Designing a minibinder against an Aeromicrobium DUF4916 domain-containing protein

The target is a DUF4916 domain-containing protein from Aeromicrobium: MTSSLPDDLWATVQASVPVLCVDVVPVRGEGDGHQVGLIRRRFADTGAPVWCHLGGRVRHGETTDEALVRHVHDTLVGAELELPTDPQPHHVVQWFPPDVRTGDTYGRDPRKHAVSLCWALPLGPEVSARQGGEGSELRWFRHDLADLADDELWPGTRHLVAATLHGAGLPGRGA

The starting binder is: SDDLRLQVTLRNLFEDRDGETYTPAVVEIRDADGKSLKRFVFAEEIDPDDPADEEAVRERILARARRIARRNQ

Predicted starting complex, target first:
Amino acid sequence: MTSSLPDDLWATVQASVPVLCVDVVPVRGEGDGHQVGLIRRRFADTGAPVWCHLGGRVRHGETTDEALVRHVHDTLVGAELELPTDPQPHHVVQWFPPDVRTGDTYGRDPRKHAVSLCWALPLGPEVSARQGGEGSELRWFRHDLADLADDELWPGTRHLVAATLHGAGLPGRGA
Amino acid sequence: SDDLRLQVTLRNLFEDRDGETYTPAVVEIRDADGKSLKRFVFAEEIDPDDPADEEAVRERILARARRIARRNQ
């Protein structure tokens, strides 16, 4: 029993329709000094090392809460994911291959067109990257990401973080 | 904060990418009037075919839920 599609069928699906995703900006701390967590990944097209938020597709038959739990579990060890009282997302980001569409508010994913529901969520006090998971490391940055150049981030992550923090009522870039 | 109430609900089991089975636990902290204040989710690995493991996992879930509650009031 599997909750995911075989690889060749999945490739066809993500080339054919918009994919629903959930994305998470891990948060910790309080006030203007609070931090966001990012995972170390390779950008899908170039292989370049980048920092990225975490998340991914919602499977058929899966609620958004279940997808959040699965992606957090698959990516991190020890997470105690705090859900908002109102389950509405804090923000929505659209993702496109660069030969389809670009723009300041769109994320770039060479593999698919996606619409992601985004949350800024605490993950508890003792959380780290899962060995062999999607990202090799979880690191905490000041919420404005001032120490990171644009080419150190997955294209779209800076906007996603800023917009999601704003939607959550938290301090962020441009607040 | 002394009147906080703890509700723990187990969700449907999942297999992760390595084939391990886990149960998501939803921990809800309510005030004395029953209003939901915060919700947390964590997952515990479980062997669904071993009743002794199932009981041990429940004990761990409750212990962790109590720690979450204490950290949040």

All structures and effects on binding described here are computer predictions, not measurements.

What does the swap S36->V do in a loop of the binder?

Prediction: Computed binding goes up. Serine only grazes the target's T85, whereas valine rests against it, probably offering a better nonpolar partner for the threonine's methyl group. Binder E45 also gains a salt bridge to target R130. This variant becomes the parent sequence, the best design so far and the basis for further swaps.

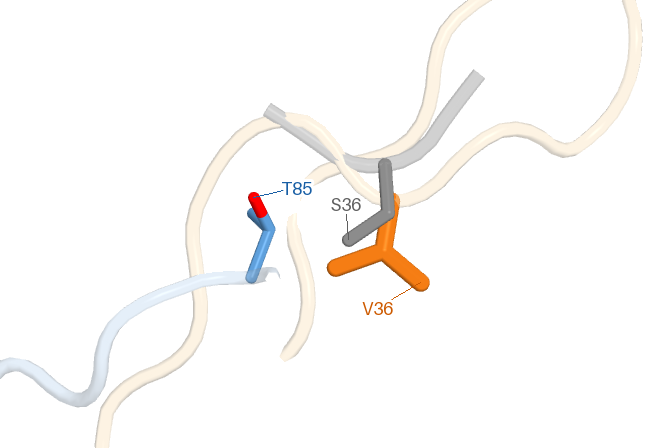
The binder's S36->V beside target T85, with the old side chain gray, the new one orange and the target blue. These views use one predicted model apiece and draw its polar contacts as dashes; the text counts only contacts that most of the models share.

How does F40->Y, on the binder's fourth strand, compare with that parent?

Prediction: Computed binding goes down. Either ring lies against target E82, so that contact does not explain the drop, although binder R64 loses its hydrogen bond to the backbone of target G78. The parent sequence keeps F40.

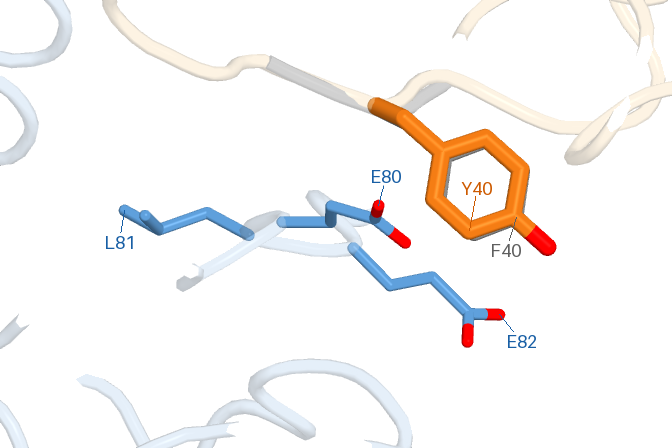
The binder's F40->Y with target E80, L81 and E82.

What if R39->E on the fourth strand is paired with R64->F in the binder's helix?

Prediction: The pair is predicted to impair binding severely and is dropped. In the parent, binder R39 pairs backbone to backbone with target L83 and hydrogen-bonds to the backbone of P84, while binder R64 forms a salt bridge with target E80. The variant cannot be placed reliably on the target. Reversing one positive charge and removing another may suit this acidic surface poorly, but the effects cannot be separated.

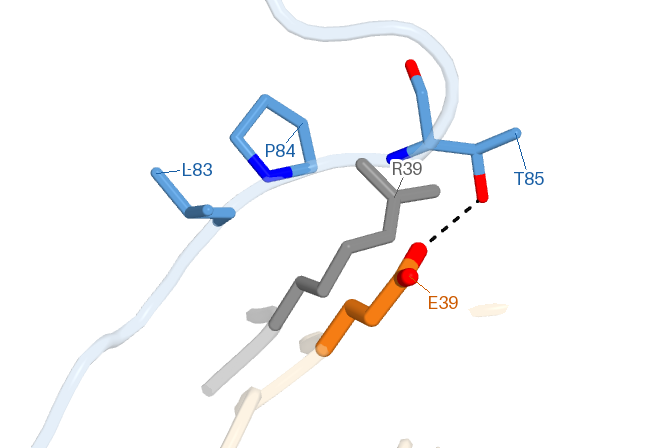
The binder's R39->E with target L83, P84 and T85.

How does the binder fare with F14->Y on its second strand and R17->Q in the following loop?

Prediction: Computed binding falls, and the parent sequence stands. The ring at binder position 14 moves from target E66 to R70. Binder R17 had a backbone hydrogen bond to target D74, but glutamine only brushes that residue, G132 and G133. Binder E15 gains a backbone hydrogen bond to target R59, while binder P24, E45 and R64 lose contacts, perhaps outweighing that gain.

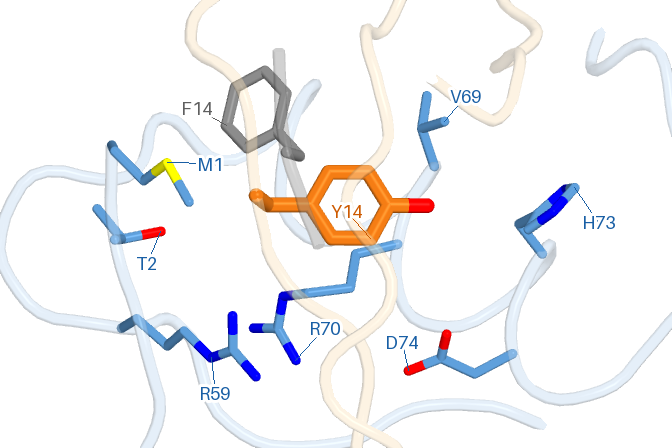
The binder's F14->Y amid target residues including R59, V69, R70 and H73.

What does R17->Q do alone?

Prediction: It is expected to impair binding, so R17 stays. The hydrogen bond to target D74 again gives way to glancing contacts, this time with no changes elsewhere. A long, positive arginine plausibly suits this acidic spot better than a shorter, neutral glutamine.

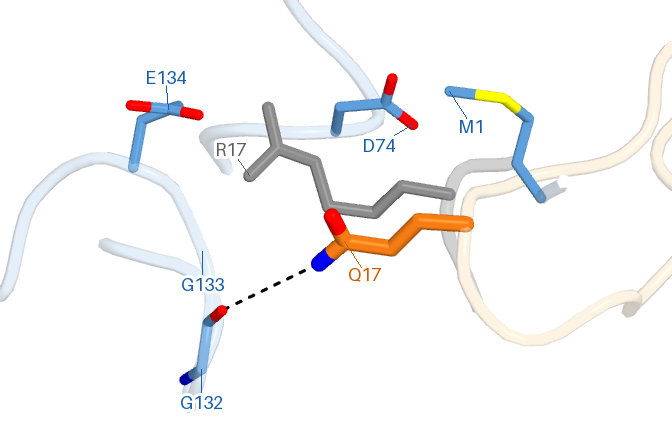
The binder's R17->Q near target D74, G132, G133 and E134.

What follows from V36->H in the binder's loop together with R71->N in its helix?

Prediction: Computed binding goes down. Histidine does not maintain valine's contact with target T85. Asparagine, short and uncharged, gives up arginine's salt bridge to target E80 and its contact with P125. The binder also shifts, and its R64 lets go of target G78. Either swap could be responsible, and neither is kept.

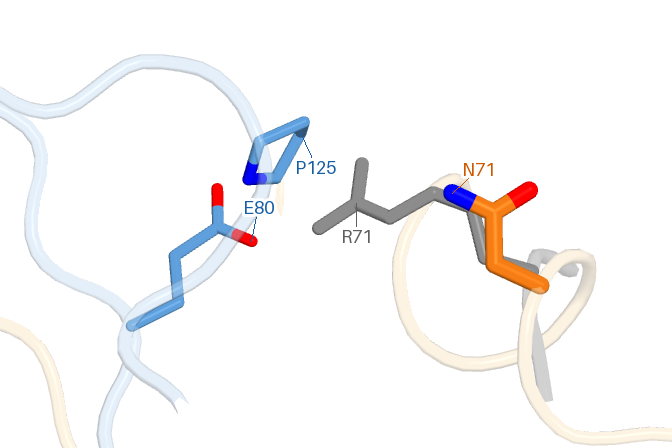
The binder's R71->N with target E80 and P125.

What happens with R11->G in a binder loop and V41->A on the fourth strand?

Prediction: This step is predicted to improve binding, and both swaps enter the parent sequence. Glycine gives up a salt bridge to target D65 and only skims E66. Alanine loses valine's contact with target V69 but keeps the backbone pairing with L81 and the packing against L83. Binder F14 now meets target R70 and binder R39 meets target T85, while binder P24, E45 and R64 lose contacts. Smaller residues may let the binder settle differently, though the contacts alone do not explain the gain.

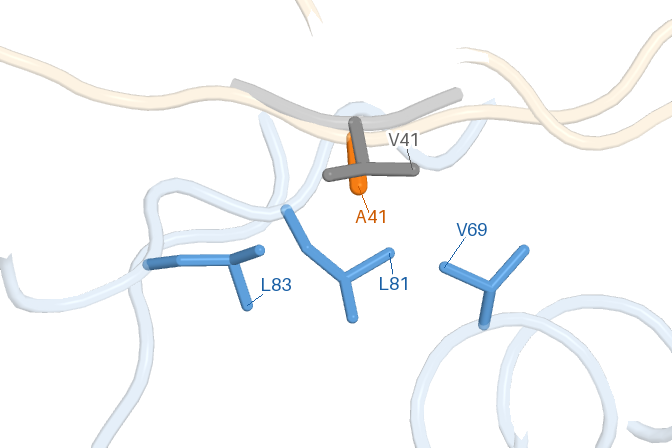
The binder's V41->A with target V69, L81 and L83.

What if the binder's strand takes valine back, A41->V, alongside R17->N in the loop?

Prediction: Computed binding declines. Valine reaches target V69 again, as does binder F14, and binder N12 hydrogen-bonds to target E66. Asparagine at position 17, however, hardly reaches target D74, where arginine had rested. That echoes R17->Q, although valine may share the cost. The parent sequence retains R17 and A41.

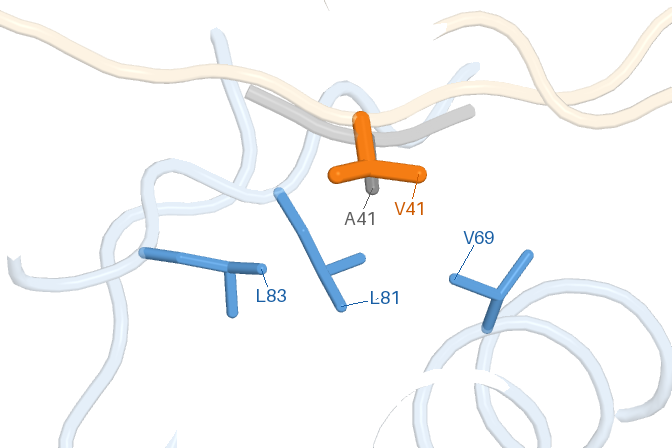
The binder's A41->V with target V69, L81 and L83.

How do V36->K in the binder's loop and R64->E in its helix play out?

Prediction: Computed binding holds about level, and the parent sequence is unchanged. Lysine still leans on target T85, presumably through its hydrocarbon stem. Glutamate loses arginine's hydrogen bond to target A79 and replaces the salt bridge to E80 with a close like charge. New contacts from binder N12 and P24 around target G61 and E66 may offset this.

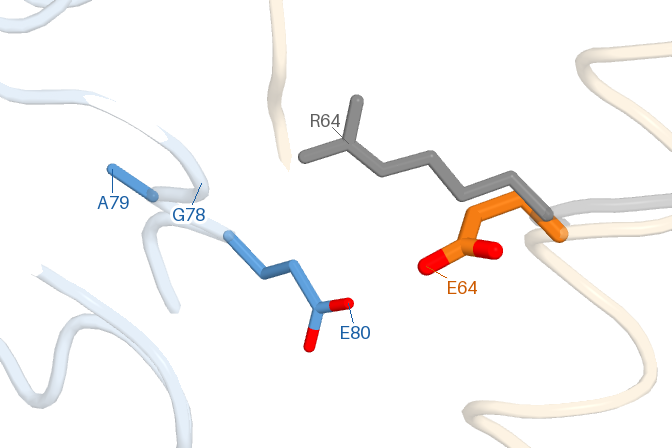
The binder's R64->E with target G78, A79 and E80.

What comes of G11->Y in the binder's loop with Y22->L on its third strand?

Prediction: The swaps are predicted to impair binding and are set aside. Binder Y22 had packed against target H73 and hydrogen-bonded to it, whereas leucine, lacking both ring and hydroxyl, merely brushes target R130. The new Y11 makes little contact with target V69, and the binder shifts. Losing the hold on H73 is a plausible cause, though it is not tested alone.

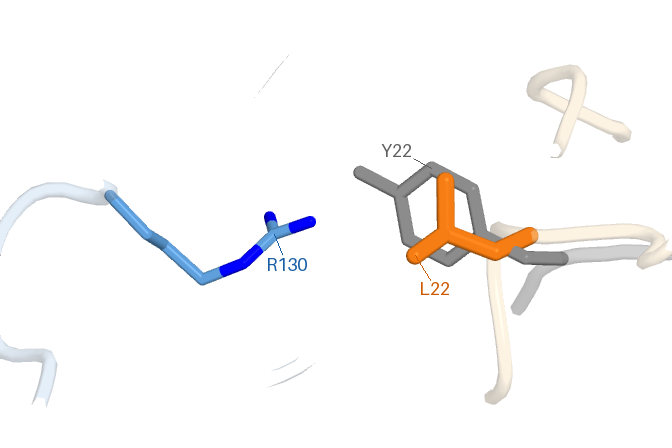
The binder's Y22->L near target R130, with the old binder laid onto the new pose.

What does R39->F do on the binder's fourth strand?

Prediction: Computed binding is little changed, and R39 stays. Phenylalanine loses the salt bridge that arginine makes to target D65 in this parent, along with the hydrogen bond to P84. It preserves the backbone pairing with target L83 and the packing against L83 and T85, while binder N12 and P24 gain contacts. A positive charge therefore seems dispensable here.

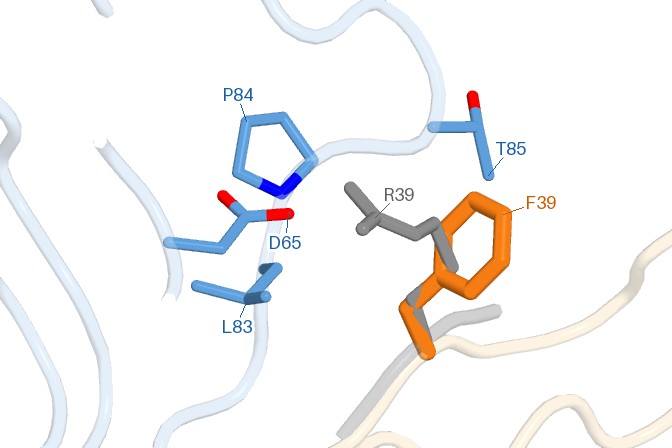
The binder's R39->F with target D65, L83, P84 and T85.

What about D16->E on the binder's second strand, combined with F40->Y?

Prediction: Modelled binding stays much the same, so neither swap is adopted. Binder D16 sat near the like charge of target D74, while glutamate has no lasting target contact. Tyrosine still lies against target E82. The binder shifts, its R64 packing against target E80 as contacts with target R70 and T85 fade, so gains and losses may cancel.

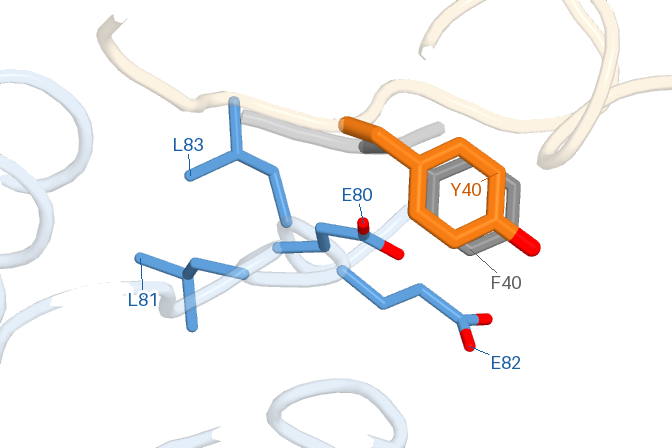
The binder's F40->Y with target E80, L81, E82 and L83.

How does the binder respond to D16->H on that second strand and R64->M in the helix?

Prediction: Computed binding drops, and the parent sequence remains. Histidine removes the like charge and nestles against target D74 and R130, but methionine loses arginine's bonds to target A79 and E80. Blaming the lost salt bridge is tempting, yet the step containing R64->E lost it too and held level, so the cause is unresolved.

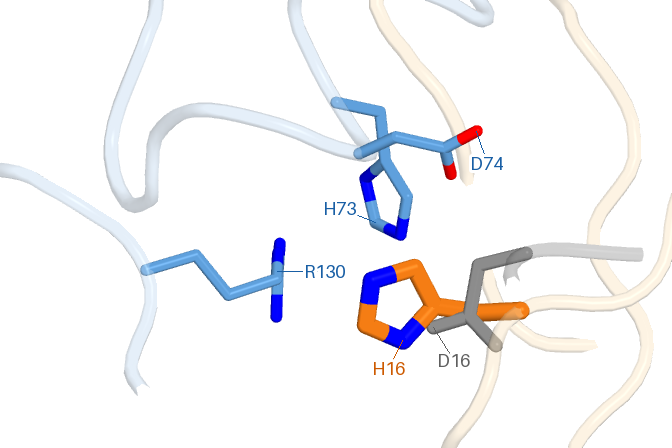
The binder's D16->H with target H73, D74 and R130.

What is the effect of R39->P on the binder's fourth strand?

Prediction: Computed binding falls sharply, and the swap is rejected. No dependable bound arrangement emerges. Both arginine and phenylalanine here pair with the backbone of target L83. Proline has no backbone NH to donate and fits poorly in a strand, so it probably disrupts that pairing.

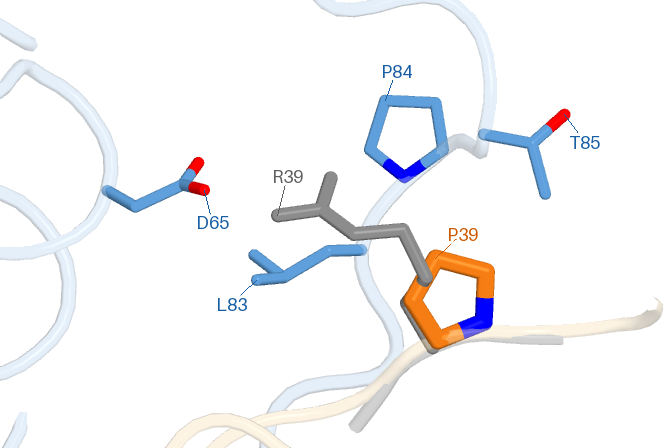
The binder's R39->P, laid onto the earlier design's pose, with target D65, L83, P84 and T85.

What do L37->I on the binder's fourth strand and I68->V in its helix bring?

Prediction: They are predicted to impair binding and are not carried forward. Position 37 still only grazes target T85, the smaller valine still contacts target E80, and binder P24 gains a contact with target V69. These contacts offer no clear explanation.

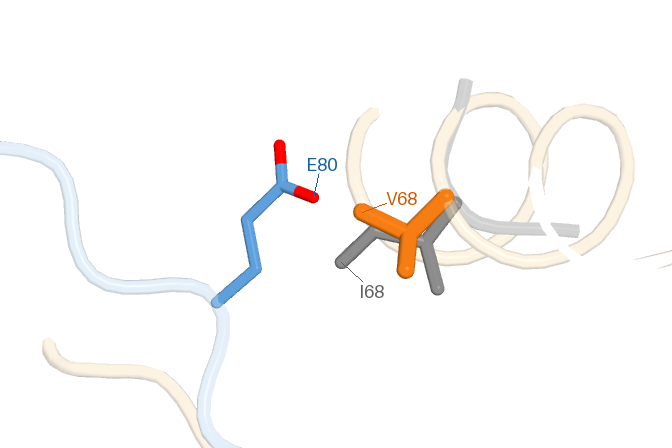
The binder's I68->V beside target E80.

What happens when N12->Y in a binder loop accompanies F40->Y?

Prediction: Computed binding goes up, and both swaps join the parent sequence. Asparagine scarcely met target E66, but Y12 makes a backbone hydrogen bond to it and lies against target T2 and G61. Binder Y40 stays on target E82, which gains a salt bridge from binder K38, and binder P24 settles against target E66 and V69. Since F40->Y alone lowered computed binding in an earlier parent, the broad Y12 ring is the likelier contributor, though it is never tested alone.

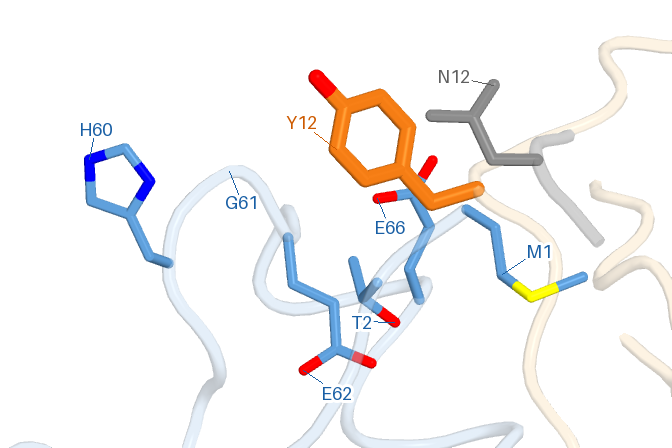
The binder's N12->Y amid target residues including T2, G61 and E66.

The best design overall carries R11->G, N12->Y, S36->V, F40->Y and V41->A. Its computed binding is far better than that of the start, and its interface is predicted with confidence.

Its sequence is: SDDLRLQVTLGYLFEDRDGETYTPAVVEIRDADGKVLKRYAFAEEIDPDDPADEEAVRERILARARRIARRNQ

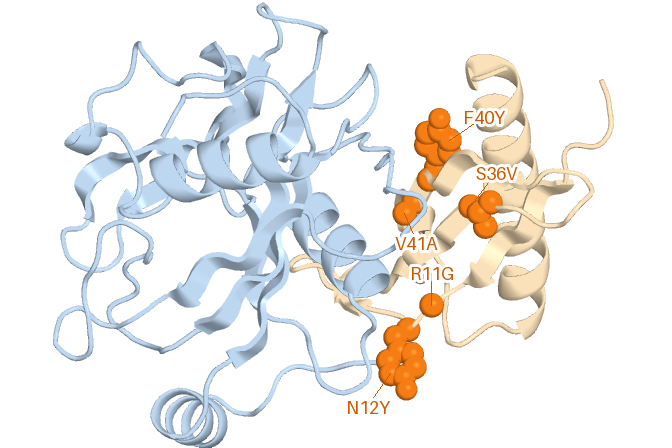
The whole final complex, with the target pale blue, the binder pale orange and side chains that differ from the start as orange spheres.

For this target, the predictions favor a binder strand whose positions 39 and 41 pair with the backbone of target L83 and L81. Arginine or phenylalanine serves at 39, and a small alanine is favored at 41 when accompanied by glycine at 11. Along that stretch, binder V36 covers target T85, binder K38 and Y40 meet target E82, and binder F42 meets target E80. The binder's helix also surrounds E80 with R64, I68 and R71, although R64 can be replaced in at least one combination.

Elsewhere, the predictions favor aromatic binder residues: Y12 against target T2 and G61, F14 against target R70 and H73, and Y22 against H73. They prefer a long arginine at binder position 17 to a shorter amide, and favor tyrosine at 40 only alongside Y12. The swaps to avoid most are proline at 39 and the combination of glutamate at 39 with phenylalanine at 64.